A lysine on a helix of the target, an acylphosphatase from Nitrososphaeria, stood out at this site, next to a strand whose backbone was open to hydrogen bonding. The starting binder was a 124-residue nanobody. Every structure and every effect on binding described here came from computation, and none was measured.

Target sequence: MNDLDWNKDGQIKVRVHIIVKGKVQGVYFRQNAQRVCNGYGVTGWVRNMEDGSVETILEGDKNSVEDAISWFKVGPPSAHVEKIELRYDRYSGEFQDFKINY

Starting nanobody, numbered sequentially rather than by an antibody scheme: DVQLVESGGGLVQPGGSLRLSCAYSGSTGLITSVDWYRQAPGKERELVAGIKFNYGGGADSTNYADSVKGRFTISRDSAKNTVYLQMNSLKPEDTAVYYCNAMELKGGLHTAYWGQGTQVTVSS

A model of the two together, with the target as the first chain:
Amino acid sequence: MNDLDWNKDGQIKVRVHIIVKGKVQGVYFRQNAQRVCNGYGVTGWVRNMEDGSVETILEGDKNSVEDAISWFKVGPPSAHVEKIELRYDRYSGEFQDFKINY
Amino acid sequence: DVQLVESGGGLVQPGGSLRLSCAYSGSTGLITSVDWYRQAPGKERELVAGIKFNYGGGADSTNYADSVKGRFTISRDSAKNTVYLQMNSLKPEDTAVYYCNAMELKGGLHTAYWGQGTQVTVSS
């Protein structure tokens, strides 16, 4: 009966790994991502990759994470996001805030 | 890679209607959702409407920005690989470039692709 009652347990928690491609470094992407994720209550981290992309892990309730994903598709005003790739994983609960990793 | 082509934009008077089309092709995986965004001059790109495809025989799931609820309707025709945005009761503030964004699922990876956009101008 758990499958039939799944939606009664409240929030669905998700984890997503995202690679953001385009003109996404040197445009305050990470700083804005932190502000946005903090506003949604999404935890995790964001970092610049050596190939010019931005990598992030997001955890939180499904709706908040999906709102953050919608922001990552666009990025801050100075960015030009060409493509994002993402993979859903099992929620871990390991993060207490949203950090910029260097 | 998935290619997206928007069409159906144009100049229309306030109160008029337009139907936008987003034709998708080139997918080797499963298209799981299509969203419409818009970007007005000097503003950030914003989500307008979305449709999540239901492959299990039930209805698709749709969502709308508050500013367009009751006026815009998103739908799809899977035989034509096309998602539509029916826009009724258009207002000058609906003037923007409209972009579609499709999510492809392939081998456990979700990839989002943008179209090039179509201009909608609502002006008397």
């Amino acid at each position: 009966m758990n499958d039939l009652d799944w939606n009664k347990d409240g929030q669905i928690k998700v984890r997503v790994h995202i690679i953001v491609k385009g003109k996404v470094q040197g445009v305050y992407f990470r700083q804005n991502a932190q502000r946005v994720c903090n506003g949604y209550g999404v935890t995790g981290w964001v970092r610049n990759m050596e190939d010019g992309s931005v990598e992030t892990i997001l955890e939180g309730d499904k709706n908040s994470v999906e709102d953050a994903i919608s922001w990552f598709k666009v990025g801050p005003p100075s960015a030009h996001v060409e493509k994002i790739e993402l993979r859903y994983d099992r929620y871990s609960g390991e993060f207490q805030d949203f950090k910029i990793n260097y | 890679d998935v290619q997206l082509v928007e069409s159906g934009g144009g100049l229309v008077q306030p109160g008029g209607s337009l139907r936008l089309s987003c034709a998708y092709s080139g997918s080797t995986g499963l298209i799981t959702s299509v969203d419409w965004y818009r970007q007005a001059p000097g503003k950030e790109r914003e989500l307008v409407a979305g449709i999540k495809f239901n492959y299990g025989g039930g209805a698709d799931s749709t969502n709308y920005a508050d500013s367009v609820k009751g006026r815009f309707t998103i739908s799809r025709d899977s035989a034509k690989n096309t998602v539509y945005l029916q826009m009724n009761s258009l207002k000058p503030e609906d003037t923007a470039v409209y972009y579609c964004n499709a999510m492809e699922l392939k081998g456990g990876l979700h990839t989002a692709y943008w179209g090039q956009g179509t201009q909608v101008t609502v002006s008397s």

That lysine, target Lys73, formed a salt bridge with binder Asp35 and hydrogen bonds with binder Asn101 and Trp114. CDR3 lay along the strand, where His110 and Ala112 paired backbone to backbone with target Leu86 and Ile84. Each variant was built on the current lead, initially this design, and compared with it.

L105F+H110L, both in CDR3, was predicted to improve binding. Leu105 had made no lasting contact, whereas Phe105 rested against target Trp6. Leu110 kept the histidine's backbone bond and its contacts with target Leu86 and Tyr88, and also reached Trp6, although binder Leu109 lost target Arg87. Greater hydrophobic contact probably helped, through either change or both. This variant became the current lead.

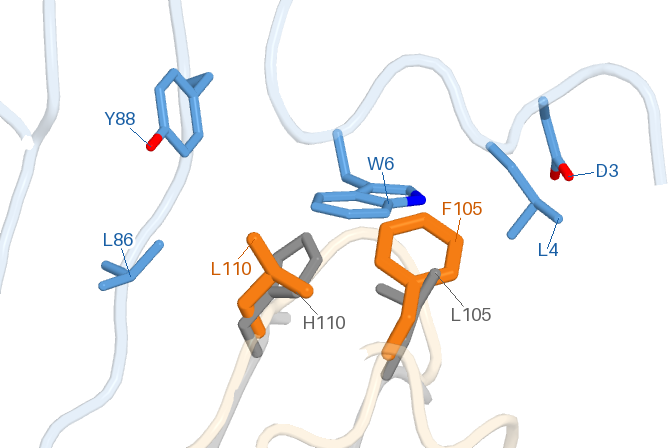
L105F+H110L near target Trp6, Leu86 and Tyr88, with old side chains in gray, new ones in orange and target residues in blue. In every panel, a dashed line is a polar contact in that particular model; the description keeps to bonds found in a majority of the models.

F105W+L110V ranked worse. The larger Trp105 did not hold on to target Trp6. Val110 retained the backbone bond and side-chain contact with target Leu86, but no longer touched Trp6 or Tyr88. Valine, a carbon shorter than leucine, seemed to lack the reach for these aromatic rings.

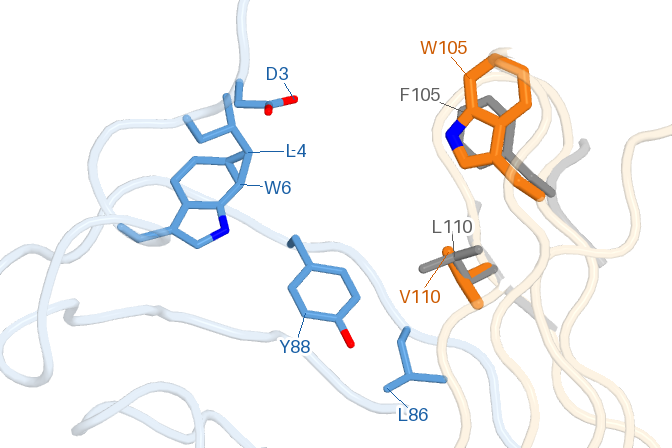
F105W+L110V near target Trp6, Leu86 and Tyr88.

L110R+A112V was far less likely to bind, by the model, which could not place it reliably. Arginine put a charge where leucine had met target Trp6, Leu86 and Tyr88, and valine added a branch beside the backbone bond to target Ile84. Either could have disturbed the strand pairing.

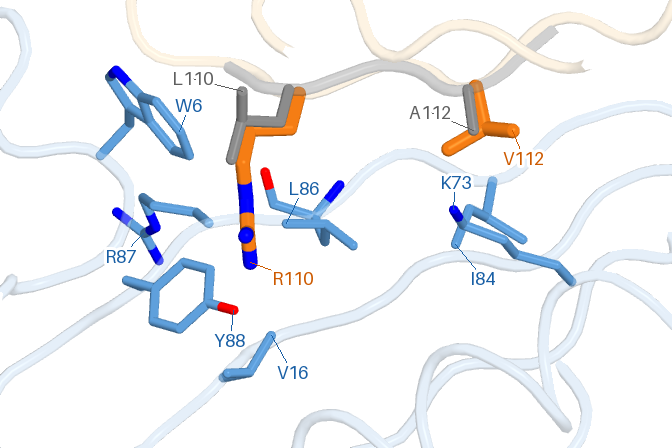
L110R+A112V laid onto the earlier design's pose, near target Ile84, Leu86 and Tyr88.

L109F+L110N was predicted to impair binding severely, leaving no trustworthy complex. Leu109 had lain against target Glu85, where a rigid ring may have fitted poorly. Asparagine is close to leucine in size, but its polar amide was probably a poor match for target Leu86 and the neighboring rings.

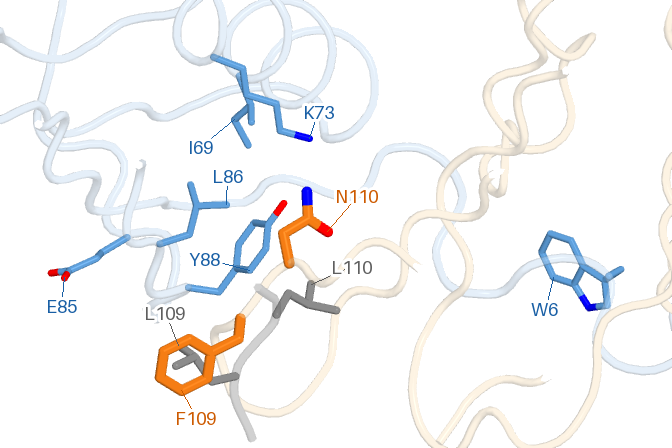
L109F+L110N near target Glu85, Leu86 and Tyr88.

K106R+A112L was predicted to bind more tightly. Neither lysine nor arginine at CDR3 position 106 held a contact. Leu112 preserved alanine's backbone bond and contact with target Ile84 and extended to target Lys73, whose long hydrocarbon stem can serve as a hydrophobic surface. Binder Asn101 lost Lys73, and framework Arg45 lost target Val74. Leucine's link between strand and helix was the likelier source of the gain, though it was not tested alone. Both changes passed into the current lead.

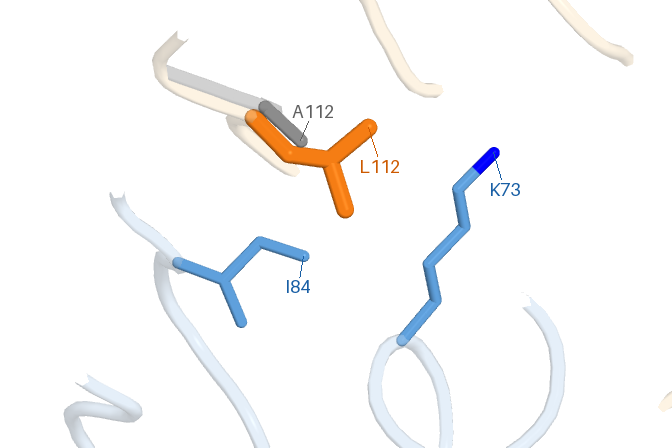
A112L with target Lys73 and Ile84.

G108S+L109K ranked far worse, and its position on the target was uncertain. The backbone of Gly108 had hydrogen-bonded to target Arg87, while Leu109 lay against target Glu85 and Arg87. Serine may have restricted the loop, and lysine may have been repelled by Arg87 despite the nearby glutamate.

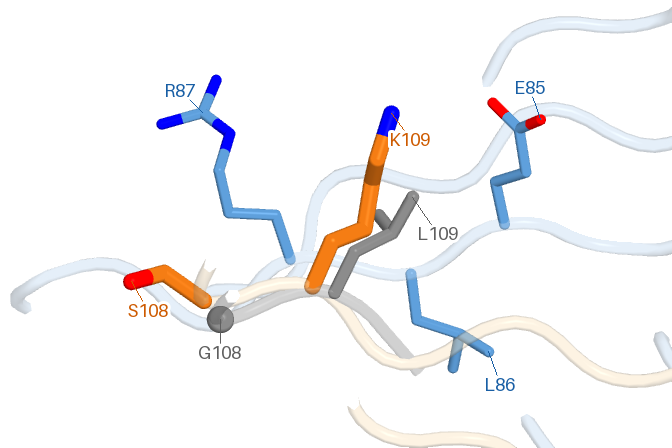
G108S+L109K near target Glu85, Leu86 and Arg87.

With L109F+L112I, binding was predicted to be much weaker, and no dependable pose emerged. Isoleucine branches closer to the backbone than leucine and might have fitted less well between target Lys73 and Ile84. However, Phe109 had now appeared in two variants that could not be placed, so replacing the leucine beside target Glu85 and Arg87 was equally suspect.

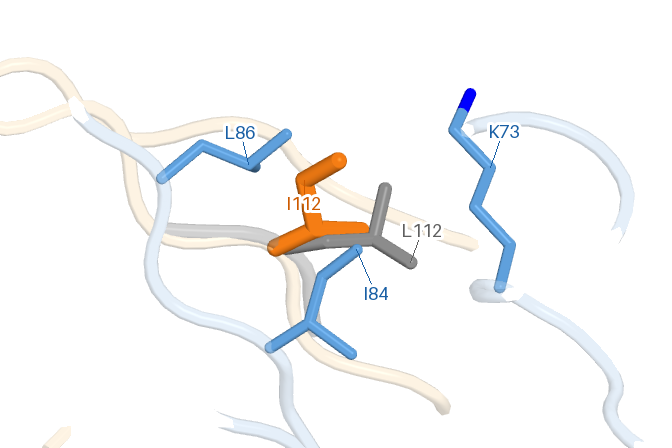
L112I near target Lys73, Ile84 and Leu86.

L112F+Y113W was less likely to bind, by the model. Phe112 kept leucine's contacts with target Lys73 and Ile84, and Trp113 lay against target Lys83 as tyrosine had. Binder Trp114 gained contact with target Val81 and a backbone bond to Glu82, but binder Asp35 lost its salt bridge to Lys73 and Met103 left target Leu86. The extra bulk appeared to shift the interface at a net cost.

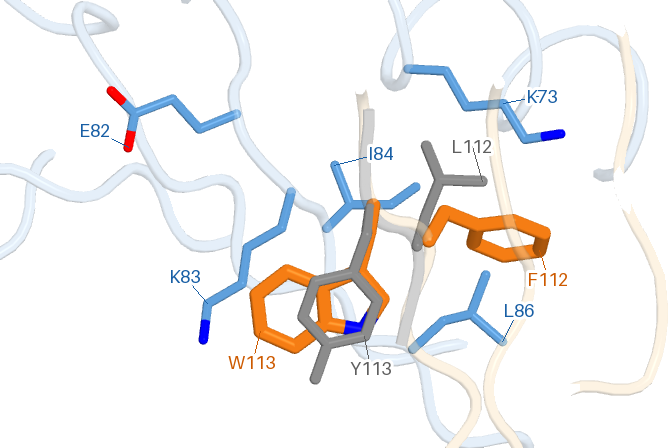
L112F+Y113W near target Lys73, Lys83 and Ile84.

L110A+Y113L ranked far below the current lead and could not be docked with confidence. Alanine removed most of the side chain that had covered target Leu86 and Tyr88, while leucine replaced the ring lying against target Lys83. Both changes plausibly reduced the surface buried along the strand.

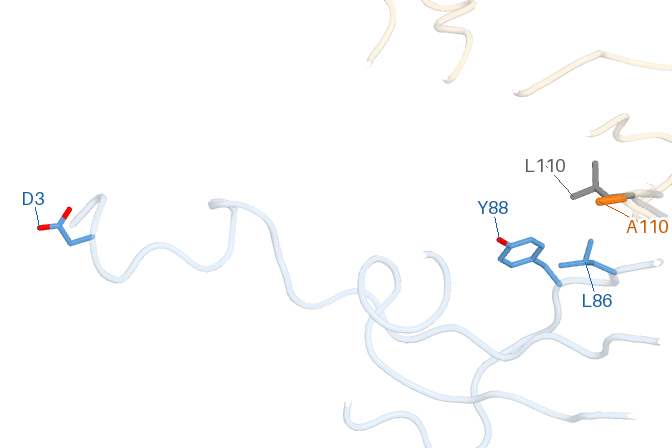
L110A near target Leu86 and Tyr88.

R106D+L112A was predicted to impair binding. Position 106 remained out of contact after its charge was reversed. Ala112 still held target Ile84 but fell short of Lys73, and binder Thr111 lost target Lys83. The earlier contacts of binder Arg45 and Asn101 returned, apparently without compensating. This supported a role for Leu112, although an effect of the added negative charge could not be excluded.

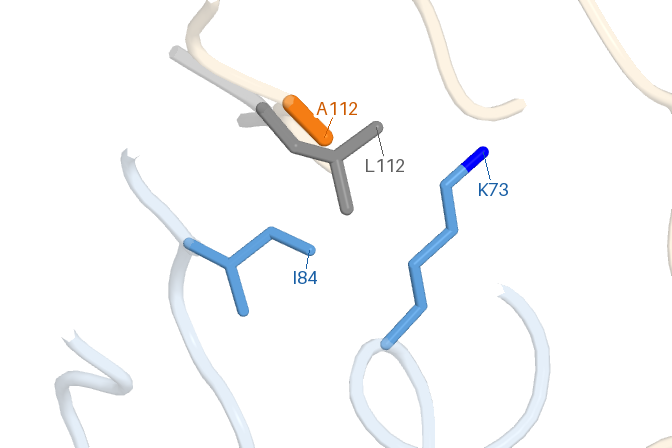
L112A with target Lys73 and Ile84.

For T111N+Y113D, the model made binding far less likely and found no reliable arrangement. Thr111 had touched target Lys83 and Glu85, and Tyr113 had also rested on Lys83. Threonine favors an extended strand more than asparagine or aspartate does, so the changes may have loosened this stretch of CDR3.

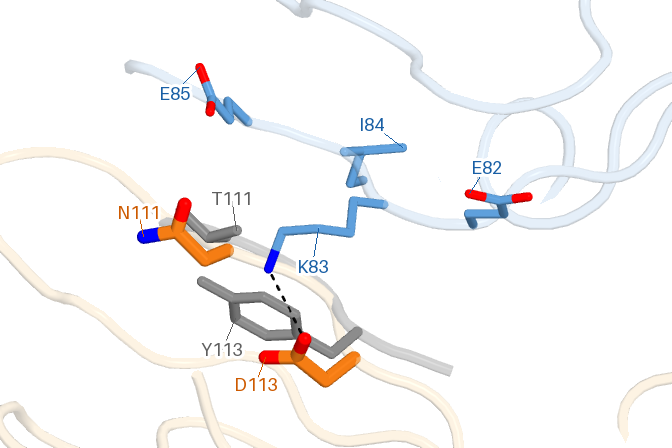
T111N+Y113D near target Lys83, Ile84 and Glu85.

G108F+Y113D was predicted to bind more weakly. Phe108 lost glycine's backbone bond to target Arg87 and only grazed it and Leu86. Asp113 replaced the ring contact on target Lys83 with a salt bridge, which was not enough to offset whatever the pair cost. Since Asp113 allowed a defined complex here, Asn111 had probably contributed to the previous variant's larger drop.

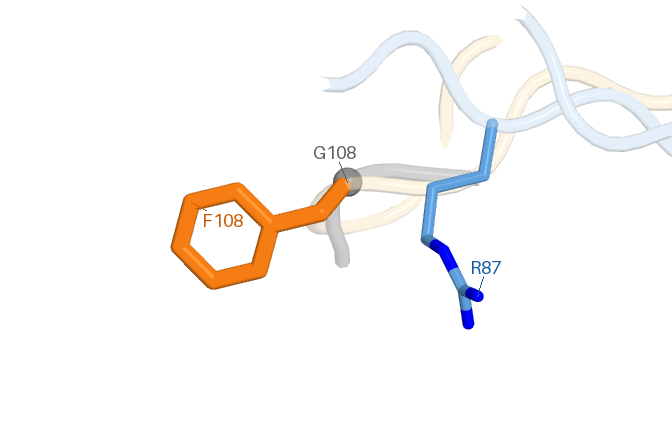
G108F beside target Arg87.

T32I+G58E ranked better. Neither position 32 in CDR1 nor position 58 in CDR2 made a steady contact with the target, before or after. The only new contact was between binder Trp114 and target Val81. An indirect effect on loop shape was possible, but the contacts did not explain the gain. The pair was carried into the current lead.

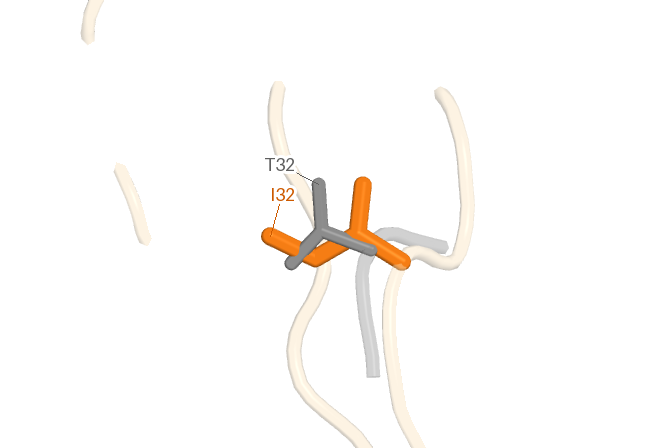
T32I, with no target residue close enough to be drawn.

G108Y+T111S was predicted to impair binding sharply, and the pose became unreliable. In the current lead, Gly108 only brushed target Leu86 and Arg87, and Thr111 lay against target Lys83. Tyrosine may have constrained the loop, while serine gave up threonine's methyl group and some of its strand preference.

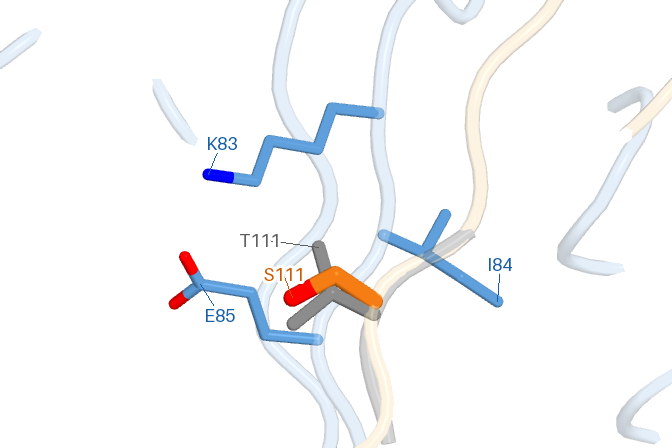
T111S near target Lys83, Ile84 and Glu85.

G56S+G107A left predicted binding about the same. Position 56 in CDR2 stayed clear of the target. Ala107 lost glycine's backbone hydrogen bond to target Arg87 and merely skimmed that residue, suggesting that this bond contributed little. The current lead was retained.

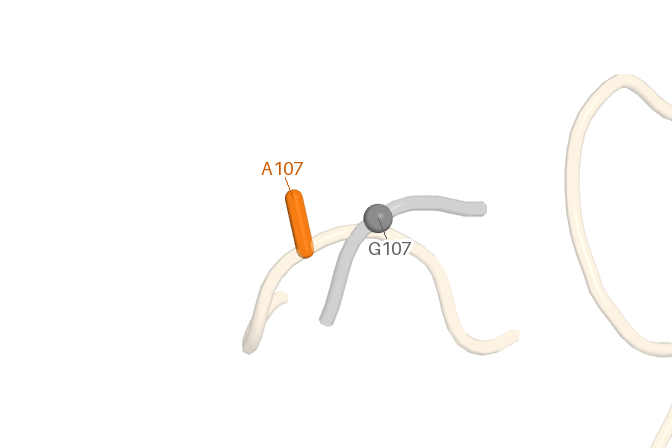
G107A, with no target residue near enough to be shown.

G107E+G108W ranked worse. Glu107 lost the backbone bond to target Arg87 and formed no salt bridge in its place, despite the complementary charge. Trp108 made only glancing contact with target Met1 and Arg87. The loop seemed to have traded glycine's flexibility for side chains with little to hold.

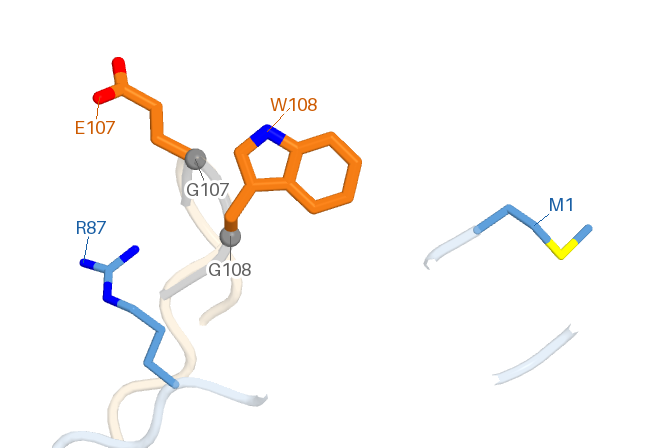
G107E+G108W near target Met1 and Arg87.

L109T+Y113W was predicted to bind far more weakly. Thr109 exchanged leucine's packing against target Arg87 for a hydrogen bond, and Trp113 stayed on target Lys83. Binder Thr111 gained target Glu85, but the framework lost the salt bridge from Asp1 to Lys83 and the contact from Tyr37 to target Val74. The new hydrogen bond, probably in competition with water, did not appear to cover these losses.

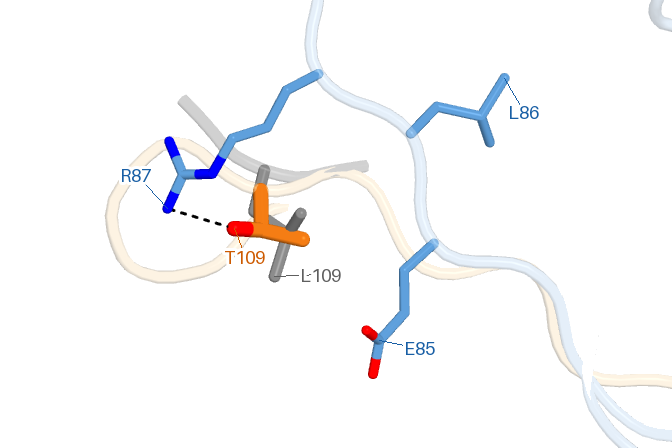
L109T near target Glu85, Leu86 and Arg87.

T111G+Y113K was much less likely to bind, by the model, and gave no credible pose. Both original side chains had rested on target Lys83. Glycine removed one and made the strand more flexible, while lysine brought a like charge toward Lys83. Either could have been responsible.

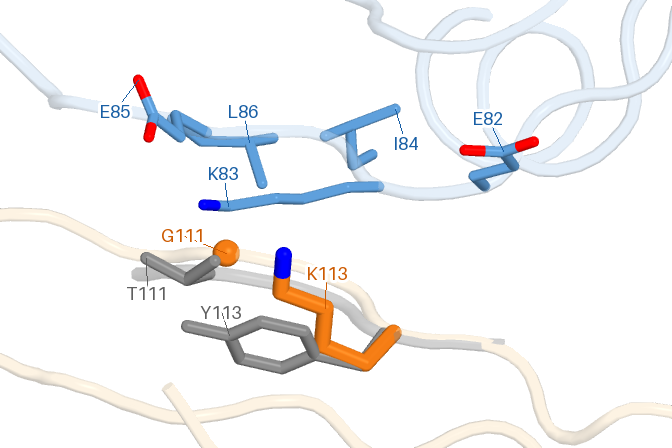
T111G+Y113K laid onto the earlier design's pose, near target Glu82, Lys83 and Glu85.

G108Q+L112A ranked far worse. Gln108 scarcely met target Arg87, and Ala112 again kept Ile84 while losing Lys73. The contacts of binder Arg45 and Asn101 came back, but binder Leu109 lost Arg87, and Trp114 lost its packing against target Val81 and Glu82. Contacts thinned at both ends of the strand, so the larger drop than with the earlier L112A pair may have reflected Gln108 or the different lead.

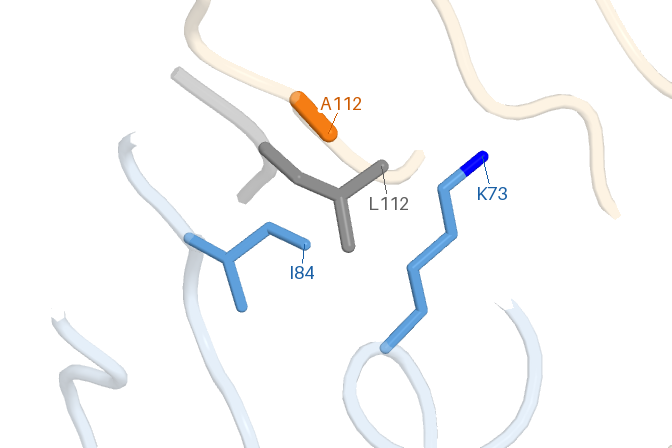
L112A beside target Lys73 and Ile84.

The best design overall carried T32I+G58E+L105F+K106R+H110L+A112L. It ranked far better than the start, and its interface was predicted with confidence.

Final nanobody: DVQLVESGGGLVQPGGSLRLSCAYSGSTGLIISVDWYRQAPGKERELVAGIKFNYGGEADSTNYADSVKGRFTISRDSAKNTVYLQMNSLKPEDTAVYYCNAMEFRGGLLTLYWGQGTQVTVSS

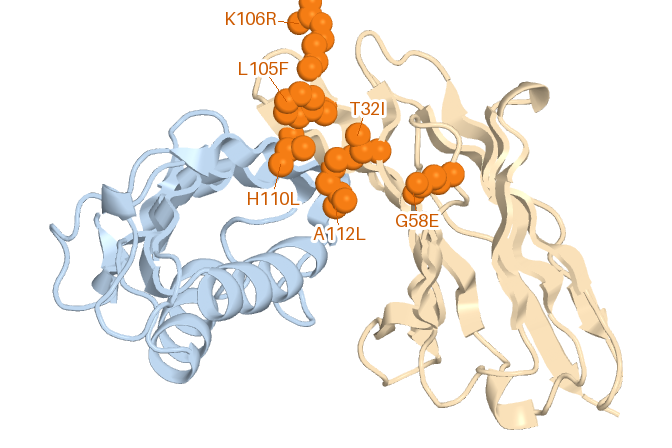
The final complex, with the target in pale blue, the binder in pale orange and side chains that differ from the start as orange spheres.

The predictions favored a binder that paired with the target's exposed strand, through backbone bonds from Leu110 to target Leu86, Leu112 to Ile84 and Trp114 to Glu82. Leucine appeared to suit both 110, where it covered target Leu86 and Tyr88, and 112, where it spanned Ile84 and Lys73. Binder Leu109 rested on target Arg87, and Thr111 and Tyr113 on Lys83, so even these charged residues were served largely by packing. The framework added Trp114 against target Lys73 and Val81, Tyr37 against Val74, and a salt bridge from Asp1 to Lys83. Phe105 was carried along, but its early contact with target Trp6 did not persist.

Because changes came in pairs, single-position preferences remained inferences. The predictions favored keeping Gly108, Leu109, Thr111 and Tyr113, and avoiding smaller or polar side chains at 110, alanine, aromatic bulk or branching near the backbone at 112, and large residues at 107 and 108. Variants that traded packing for a new salt bridge or hydrogen bond did not rank better. What this target seemed to want was an intact strand pairing, covered by hydrophobic side chains of moderate size.